A binder for this bacterial SDR family oxidoreductase faces a chemically mixed site, formed largely by loops, in which exposed backbone and aromatic rings lie among charged side chains. Covering such a surface displaces water, so buried polar groups need new partners while nonpolar groups need a close fit. All structures and binding outcomes described here are computed, and none comes from an experiment.

Target sequence: MKYAMITGATGGIGYELARVFCREGCGVVIVSSDSERLENTKRKLEKEFGAAVTAYEQDLSLPGAAVSVYSRVKADGITPDVLVNNAGFGLAGAADNIDFEHEERMMVLNMISLSQLTRLALTDMYERRSGKILNVSSIGGFQPGPYTASYFAGKAFVTSYSRAVRFEARKKNIDVCILCPGATRTGFFRKEGTETPSNAMDPETTARYAYRQLMKNREFIIPGFLNRIMVQFPVRLKMVYVARSKAPEAATR

Starting minibinder, 67 residues: MKVEVYDEDGDKIMEAENKGGKPLVRFEDDDDVGDNLSLLEIMKSKDKKEKIRKLSRESKKYKLKIL

The two are predicted to dock like this:
Amino acid sequence: MKYAMITGATGGIGYELARVFCREGCGVVIVSSDSERLENTKRKLEKEFGAAVTAYEQDLSLPGAAVSVYSRVKADGITPDVLVNNAGFGLAGAADNIDFEHEERMMVLNMISLSQLTRLALTDMYERRSGKILNVSSIGGFQPGPYTASYFAGKAFVTSYSRAVRFEARKKNIDVCILCPGATRTGFFRKEGTETPSNAMDPETTARYAYRQLMKNREFIIPGFLNRIMVQFPVRLKMVYVARSKAPEAATR
Amino acid sequence: MKVEVYDEDGDKIMEAENKGGKPLVRFEDDDDVGDNLSLLEIMKSKDKKEKIRKLSRESKKYKLKIL
Repeated sequence: MKYAMITGATGGIGYELARVFCREGCGVVIVSSDSERLENTKRKLEKEFGAAVTAYEQDLSLPGAAVSVYSRVKADGITPDVLVNNAGFGLAGAADNIDFEHEERMMVLNMISLSQLTRLALTDMYERRSGKILNVSSIGGFQPGPYTASYFAGKAFVTSYSRAVRFEARKKNIDVCILCPGATRTGFFRKEGTETPSNAMDPETTARYAYRQLMKNREFIIPGFLNRIMVQFPVRLKMVYVARSKAPEAATR
Repeated sequence: MKVEVYDEDGDKIMEAENKGGKPLVRFEDDDDVGDNLSLLEIMKSKDKKEKIRKLSRESKKYKLKIL
């Protein structure tokens, strides 16, 4: 049986990717810091697909956590055939107002744990000369983001790191692909509580597209036609657009 | 003041606070930057509690909790 290890699998794109892998006949390894959501997710996947689901509680925002959880997965006799690094969160605020602890945890989760899990999985995949890695970045990883500076910088890290690793891994028959989703929710707050249509793409559609593109070994997986067009624009234009998305006036100094 | 935002599955997808005039939004890796920044603007305002209560009453999809 093939296994897909998915971080951040208890909701959104991660959960929908877990559903896709279960539907395709894979066992799944799900990782989350929230034990209740994790158990609920395991139960839902088992009920819907009769799938082999193995759950690991781990807070990947803590140093050393990636090594710890991967060791536990291996000790249980599982070697992932697919790794999906999807766990992450973001912070918005002026760069001088972001709390140090929140920022550090975000950086550990979004950058350090992702790269460590990638390295650990690569060692096993290189030995087998087979495997796939899907690292979740963002369309924001293509430019700096005012008032989300460390978040967008972290996504740029993921993109750059994954491209370098993909080049190295190609000779060993390992696919490393970068998922760059745009918004998957409606703009509730910027649209004053109305949920009007936007370029947002729902998590299920995003996950199905991402799976198909991963199987084709596409380097960049950018759900949504408009998002694929938007990443072609010059960085200066994208930065002006991001800043105009109702940035707080007090944060402009 | 602290605000938590939950989706229809009961999962927390955003939280916002303003401690000592330092507004901050934490969000799931779902990248609606404009929406996150709009919530940040609300948390800066002096009538943020009333604005959040209004949005909470108007939402069909999200549950907002003021702490």

In the starting model, the binder's third strand pairs with target G90 and A92, and the acidic loop that follows reaches target K155, R185 and R190. Several other binder residues gather around target F188 and F189. Each variant is made from the running best, initially this design, and every replacement is in the binder.

## Variant 1

Against the running best, the variant with V to E at position 25 and Y to E at position 62 loses heavily on predicted affinity. Binder V25, in the third strand, hydrogen bonds backbone to backbone with target A92, while loop residue Y62 rests on target F188. The variant cannot be placed reliably. Added charge near nonpolar surface is a plausible cost at either position.

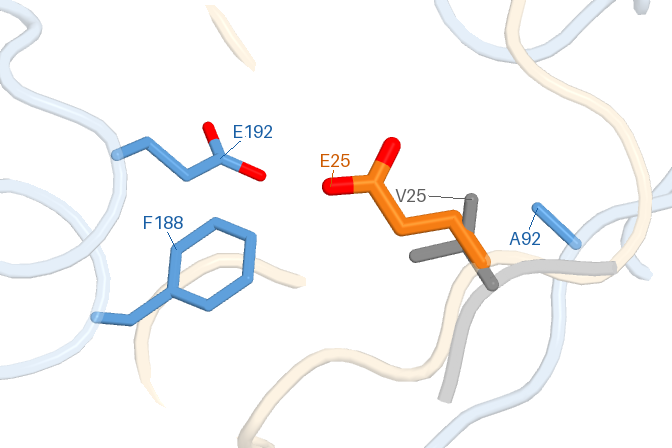
V to E at position 25 near target A92, F188 and E192, with the old side chain gray, the new one orange and target residues blue. Here and below, any dashes link polar atoms that lie close in one sampled model; the discussion ignores those that don't recur across predictions.

## Variant 2

The predicted consequence of F to V at position 27 with D to E at position 31 is greatly weakened binding. Binder F27 extends from the third strand onto target G90, L91, A92 and Y151, and loop residue D31 hydrogen bonds to target S138. No dependable pose emerges. Valine may leave the ring's space unfilled, although the longer acid could also contribute.

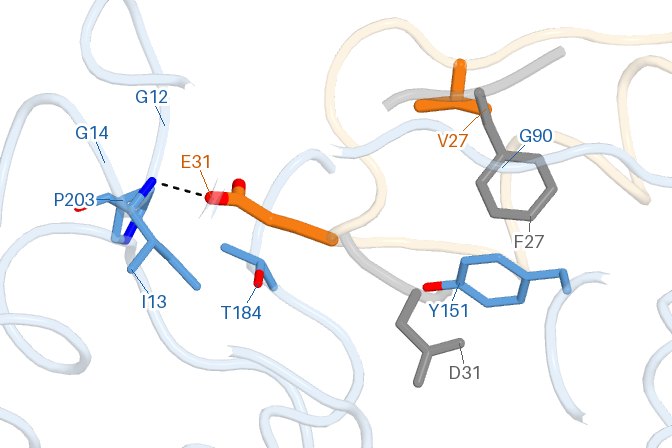
F to V at position 27 and D to E at position 31, with target residues including G90, Y151 and T184.

## Variant 3

Combining S to F at position 38 with Y to E at position 62 gives a predicted loss of affinity. In the running best, S38 in the binder's first helix touches target F189, and binder Y62 contacts target F188. The new arrangement is uncertain, so crowding at position 38 and loss of the ring at position 62 both remain possible causes.

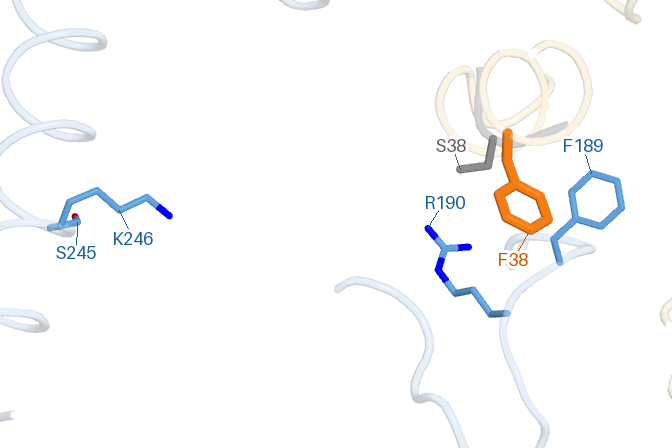
S to F at position 38, with target F189, R190, S245 and K246.

## Variant 4

For F to Y at position 27 with E to K at position 58, the prediction is essentially unchanged binding. Tyrosine keeps the backbone bond to target G90 and all of phenylalanine's packing partners, suggesting room for a hydroxyl. Binder K58, in the second helix, turns a marginal contact with target E192 into a hydrogen bond to its backbone. Neither replacement is kept.

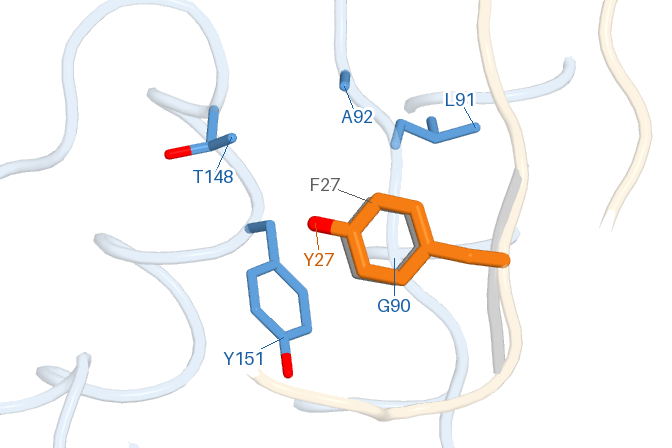
F to Y at position 27, with target G90, L91, A92, T148 and Y151.

## Variant 5

For binding to the target, F to D at position 27 with L to V at position 39 is predicted to be very harmful. The pair removes the ring lying against target L91 and Y151 and shortens a first-helix side chain that meets target F189. Burying a carboxylate in place of the ring is probably costly, but there is no reliable pose to confirm this.

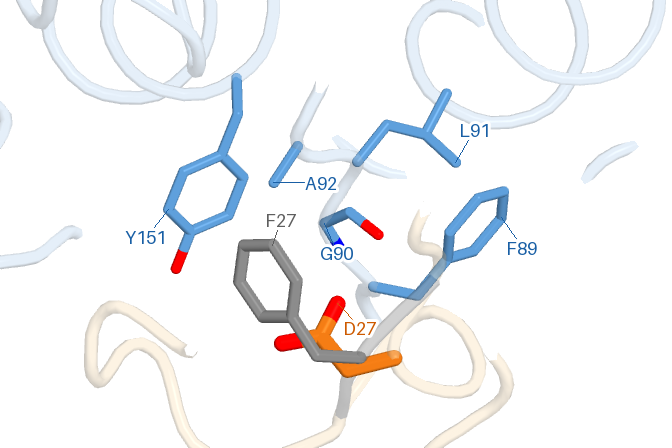
F to D at position 27, overlaid on the earlier pose, with target F89, G90, L91, A92 and Y151.

## Variant 6

Against the running best, G to E at position 34 with L to Y at position 55 loses by a wide margin on computed affinity. Binder G34, in the first helix, only grazes target R190 and S245, whereas L55, in the second, contacts target F188, F189 and E192. Both replacements add bulk and polarity that may not fit, though the resulting geometry is unresolved.

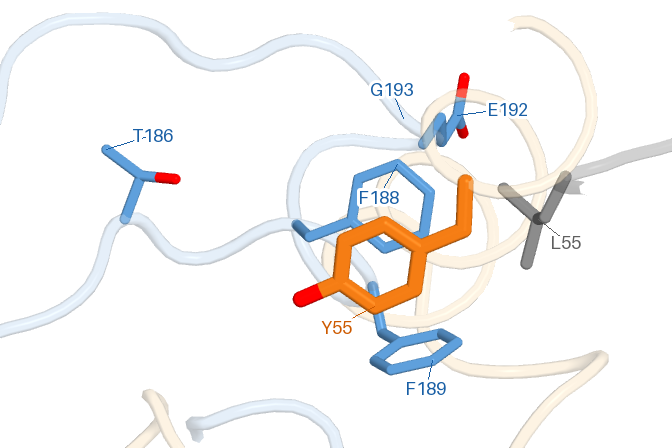
L to Y at position 55, overlaid on the earlier pose, with target residues including F188, F189 and E192.

## Variant 7

The modelled consequence of K to I at position 44 with Y to F at position 62 is weakened binding. Position 44, in the first helix, has no lasting target contact before or after. Binder F62 still meets target F188 and adds G187, but the pose shifts: binder K19 gains target N97, binder V5 and M14 leave target F189, and binder L24 leaves target L91. The lost nonpolar packing may outweigh the gains.

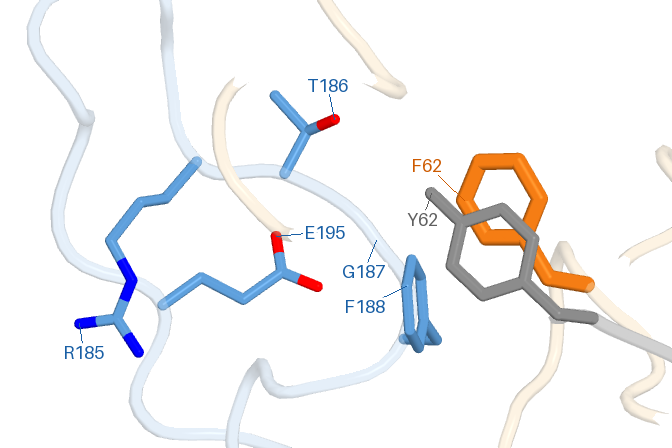
Y to F at position 62, with target R185, T186, G187, F188 and E195.

## Variant 8

F to N at position 27 gives a predicted loss of affinity. This single replacement isolates the strand side chain that lies against target G90, L91, A92 and Y151. Although no trustworthy pose is available, the likely explanation is that a small polar amide cannot supply the ring's broad nonpolar surface.

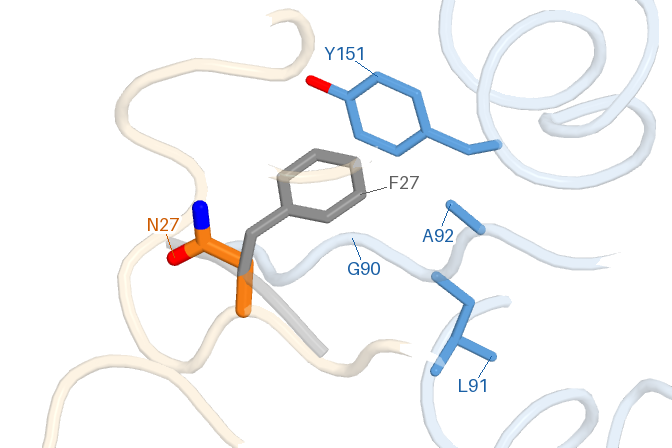
F to N at position 27, with target G90, L91, A92 and Y151.

## Variant 9

For D to V at position 31, the prediction is enhanced binding. This loop residue trades a hydrogen bond to target S138 for packing against target R185. The backbones of binder D29 and D30 gain hydrogen bonds to target Y151 and T184, respectively, although binder E28 loses its salt bridge to target R37. Valine may reduce the cost of dehydrating a very acidic loop and help it settle. This variant becomes the running best.

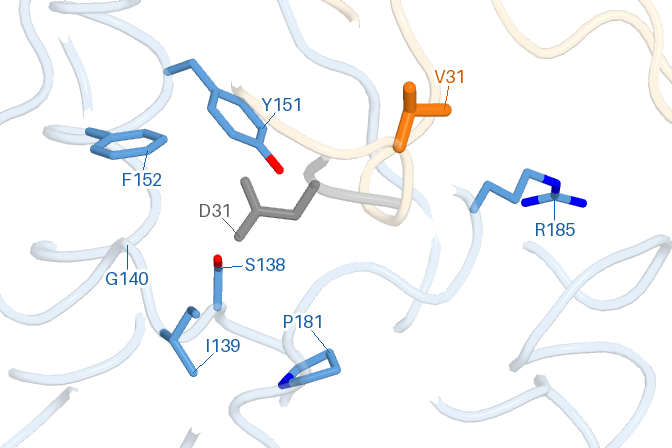
D to V at position 31, with target residues including S138, Y151, F152 and R185.

## Variant 10

D to N at position 11 with L to S at position 37 is expected to be harmful to binding. In its loop, binder N11 still touches target R37 but lacks aspartate's salt bridge. In the first helix, serine replaces leucine's glancing contacts with packing on target K246 and a hydrogen bond to the target S245 backbone. Binder V31 also loses target R185. The missing charge pair and disturbed loop could each explain the decline.

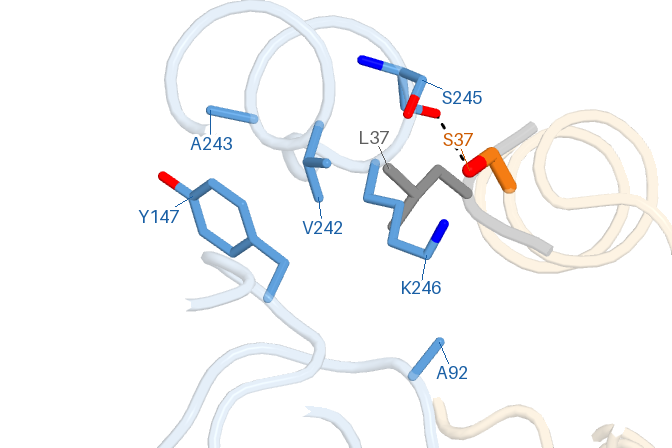
L to S at position 37, with target A92, Y147, V242, A243, S245 and K246.

## Variant 11

Against the running best, P to L at position 23 with S to N at position 38 loses on predicted affinity. Loop position 23 remains peripheral. Binder residue 38 keeps touching target F189, while its hydrogen bond moves from the backbone of target A247 to that of F189. Binder F27 loses target T148 and binder L40 loses target G93, which may indicate poorer seating.

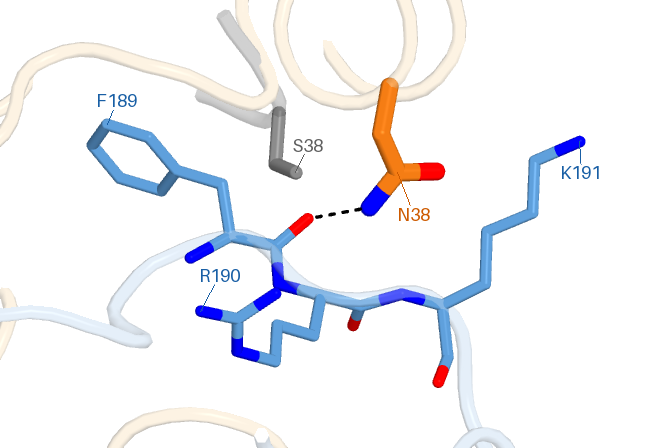
S to N at position 38, with the old binder overlaid on the new pose beside target F189, R190 and K191.

## Variant 12

The computed consequence of E to Q at position 58 is preserved binding. Glutamate on the second helix only brushes target K191, and glutamine only brushes target E192. Charge appears to matter little at this edge of the interface, and the running best is unchanged.

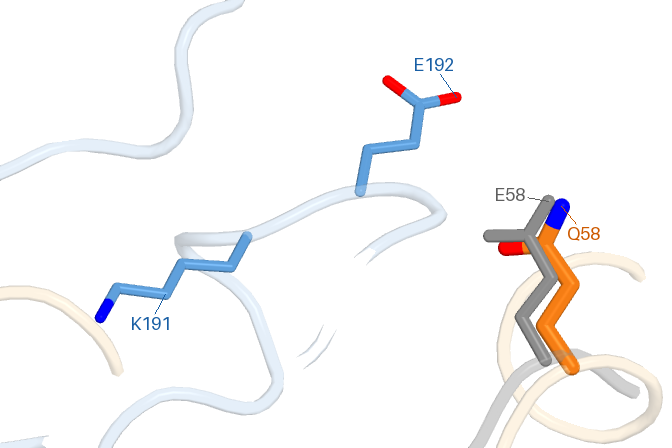
E to Q at position 58, with target K191 and E192.

## Variant 13

K to S at position 60 gives approximate parity in predicted affinity. The loop lysine has no persistent target partner in the running best, and serine makes only slight contact with target E192. Little seems to be lost or gained, and the replacement is not carried forward.

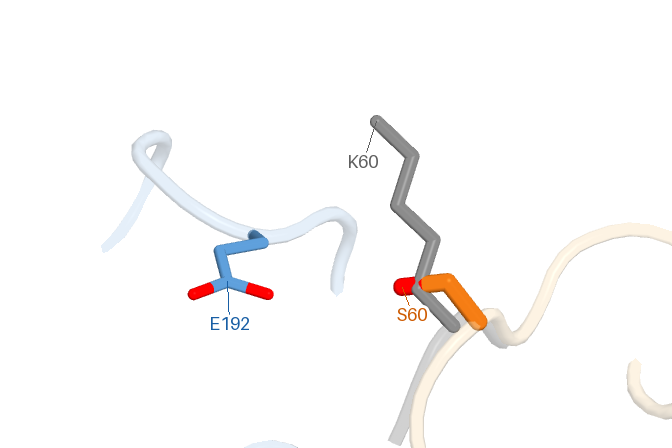
K to S at position 60, with target E192.

## Variant 14

For V to W at position 5 with N to A at position 36, the prediction is stronger binding. On the first strand of the running best, V5 reaches target F188, whereas tryptophan spans both F188 and F189. Binder I13 and V31 also gain contact with target F188, while binder L64 loses it. Position 36, in the first helix, skims target A92 either way. The broad indole is the likelier contributor, though it is not tested alone. Both replacements enter the running best.

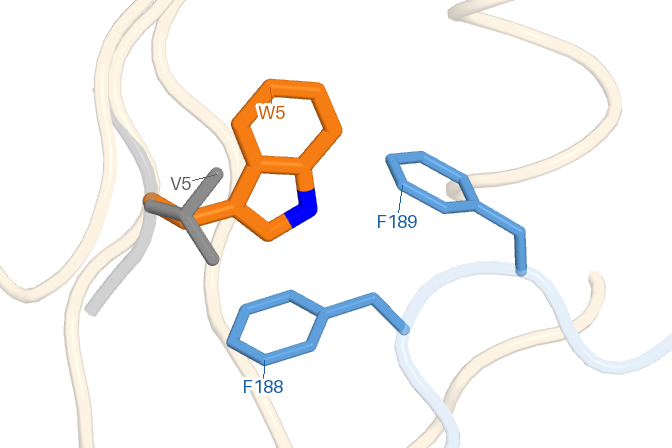
V to W at position 5, with target F188 and F189.

## Variant 15

For binding to the target, L to F at position 39 is predicted to be largely inconsequential. Both side chains lie against target F189 from the first helix, and binder I42 now reaches that ring too. Leucine apparently provides enough nonpolar surface already, and it is retained.

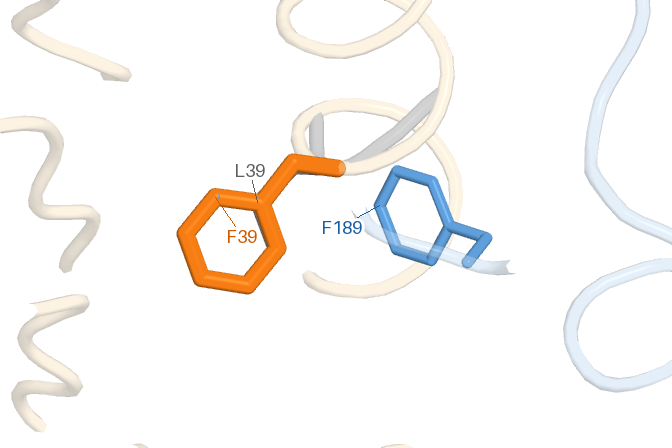
L to F at position 39, with target F189.

## Variant 16

Against the running best, K to R at position 22 with F to E at position 27 loses heavily on modelled affinity. Loop position 22 keeps its contact with target N97. Binder E27 preserves the backbone bond and packing with target G90 but gives up L91, A92 and Y151. This points to position 27 as the probable cause and suggests that strand pairing cannot compensate for exchanging the ring for a charge.

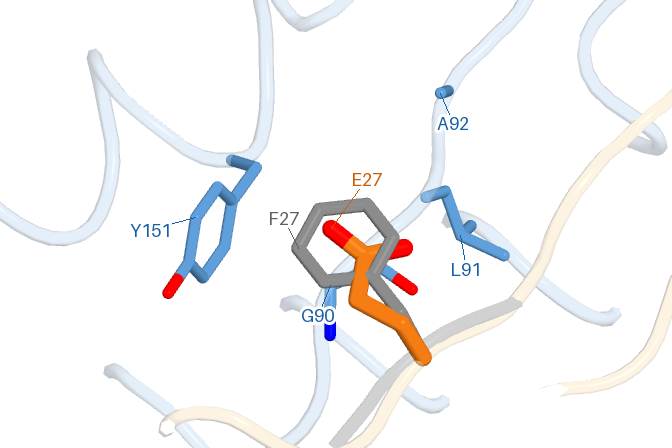
F to E at position 27, with target G90, L91, A92 and Y151.

## Variant 17

The expected consequence of V to S at position 31 is weakened binding. Valine contacts target R185 and F188, whereas serine keeps only R185. Binder D7 also loses its salt bridge to target R185. New hydrogen bonds from binder D30 to target S138 and Y151 apparently fail to compensate, consistent with a preference for nonpolar packing at loop position 31.

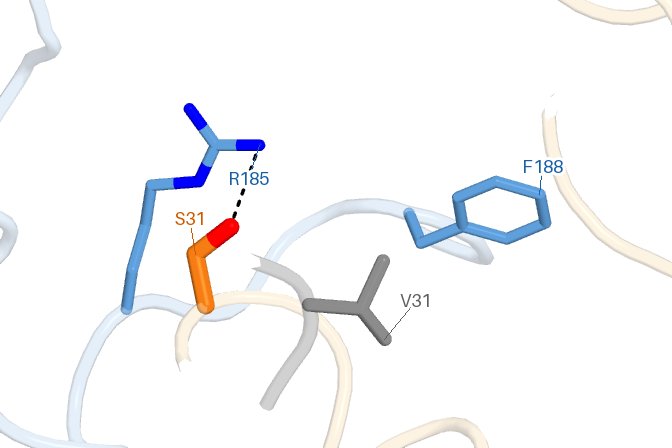
V to S at position 31, with target R185 and F188.

## Variant 18

L to W at position 24 with L to I at position 64 gives a predicted gain in affinity. On the third strand, tryptophan retains leucine's contacts with target L91, I98 and H102 and extends to D99. Position 64, on the fourth strand, has no stable target contact with either residue, and binder I42 gains target F189. Wider coverage by the indole is a reasonable explanation, but the pair is not separated. Both replacements are kept.

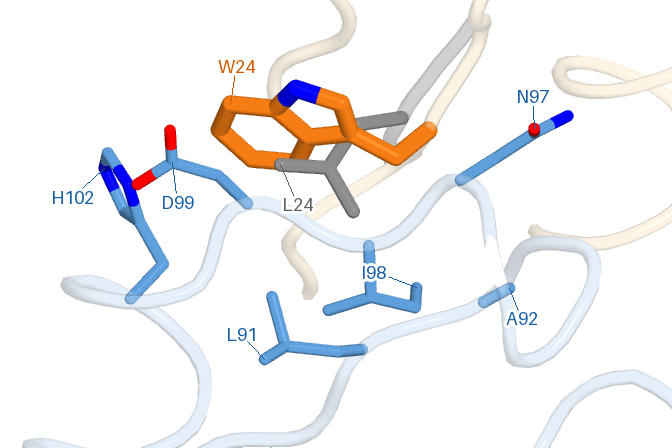
L to W at position 24, with target L91, A92, N97, I98, D99 and H102.

## The final design and the target's preferences

Variant 18 is the best overall and is predicted to bind far better than the start. It carries V to W at position 5, L to W at position 24, D to V at position 31, N to A at position 36 and L to I at position 64.

Final sequence: MKVEWYDEDGDKIMEAENKGGKPWVRFEDDVDVGDALSLLEIMKSKDKKEKIRKLSRESKKYKIKIL

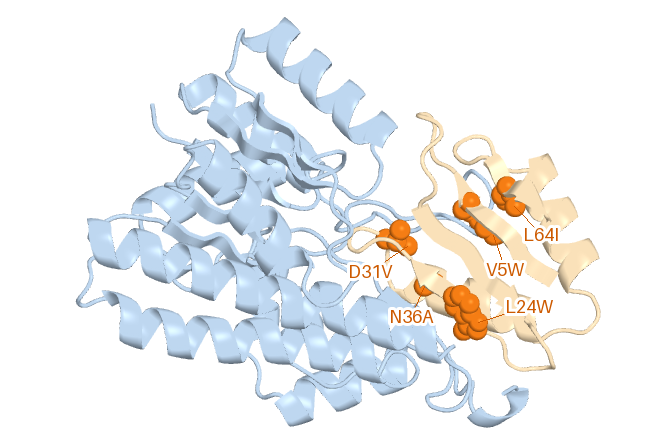
The whole final complex, with the target pale blue, the binder pale orange and side chains that differ from the start as orange spheres.

The predictions favor a binder strand that pairs with target A92 and G90 through the backbone at positions 25 and 27. Position 27 calls for an aromatic ring, phenylalanine or apparently tyrosine, against target L91 and Y151. A large aromatic at position 24 appears to suit the surface around target I98 and H102.

They also favor nonpolar cover for target F188 and F189, supplied in the final model by binder W5 together with I13, M14, L39, I42, L55 and Y62. In the loop after the paired strand, valine is preferred to aspartate or serine at position 31. The nearby binder acids have specific partners, although their importance is untested: D29 pairs with target K155, D30 with target R185, and D35 with the backbone of target G187 and F188.

The clearest things to avoid are small polar or acidic residues at positions 27 and 31. Replacing binder Y62 or neutralizing binder D11 also looks unfavorable, though that evidence comes only from paired replacements. The changes tried at peripheral positions 58 and 60, and a larger side chain at position 39, offer no predicted benefit.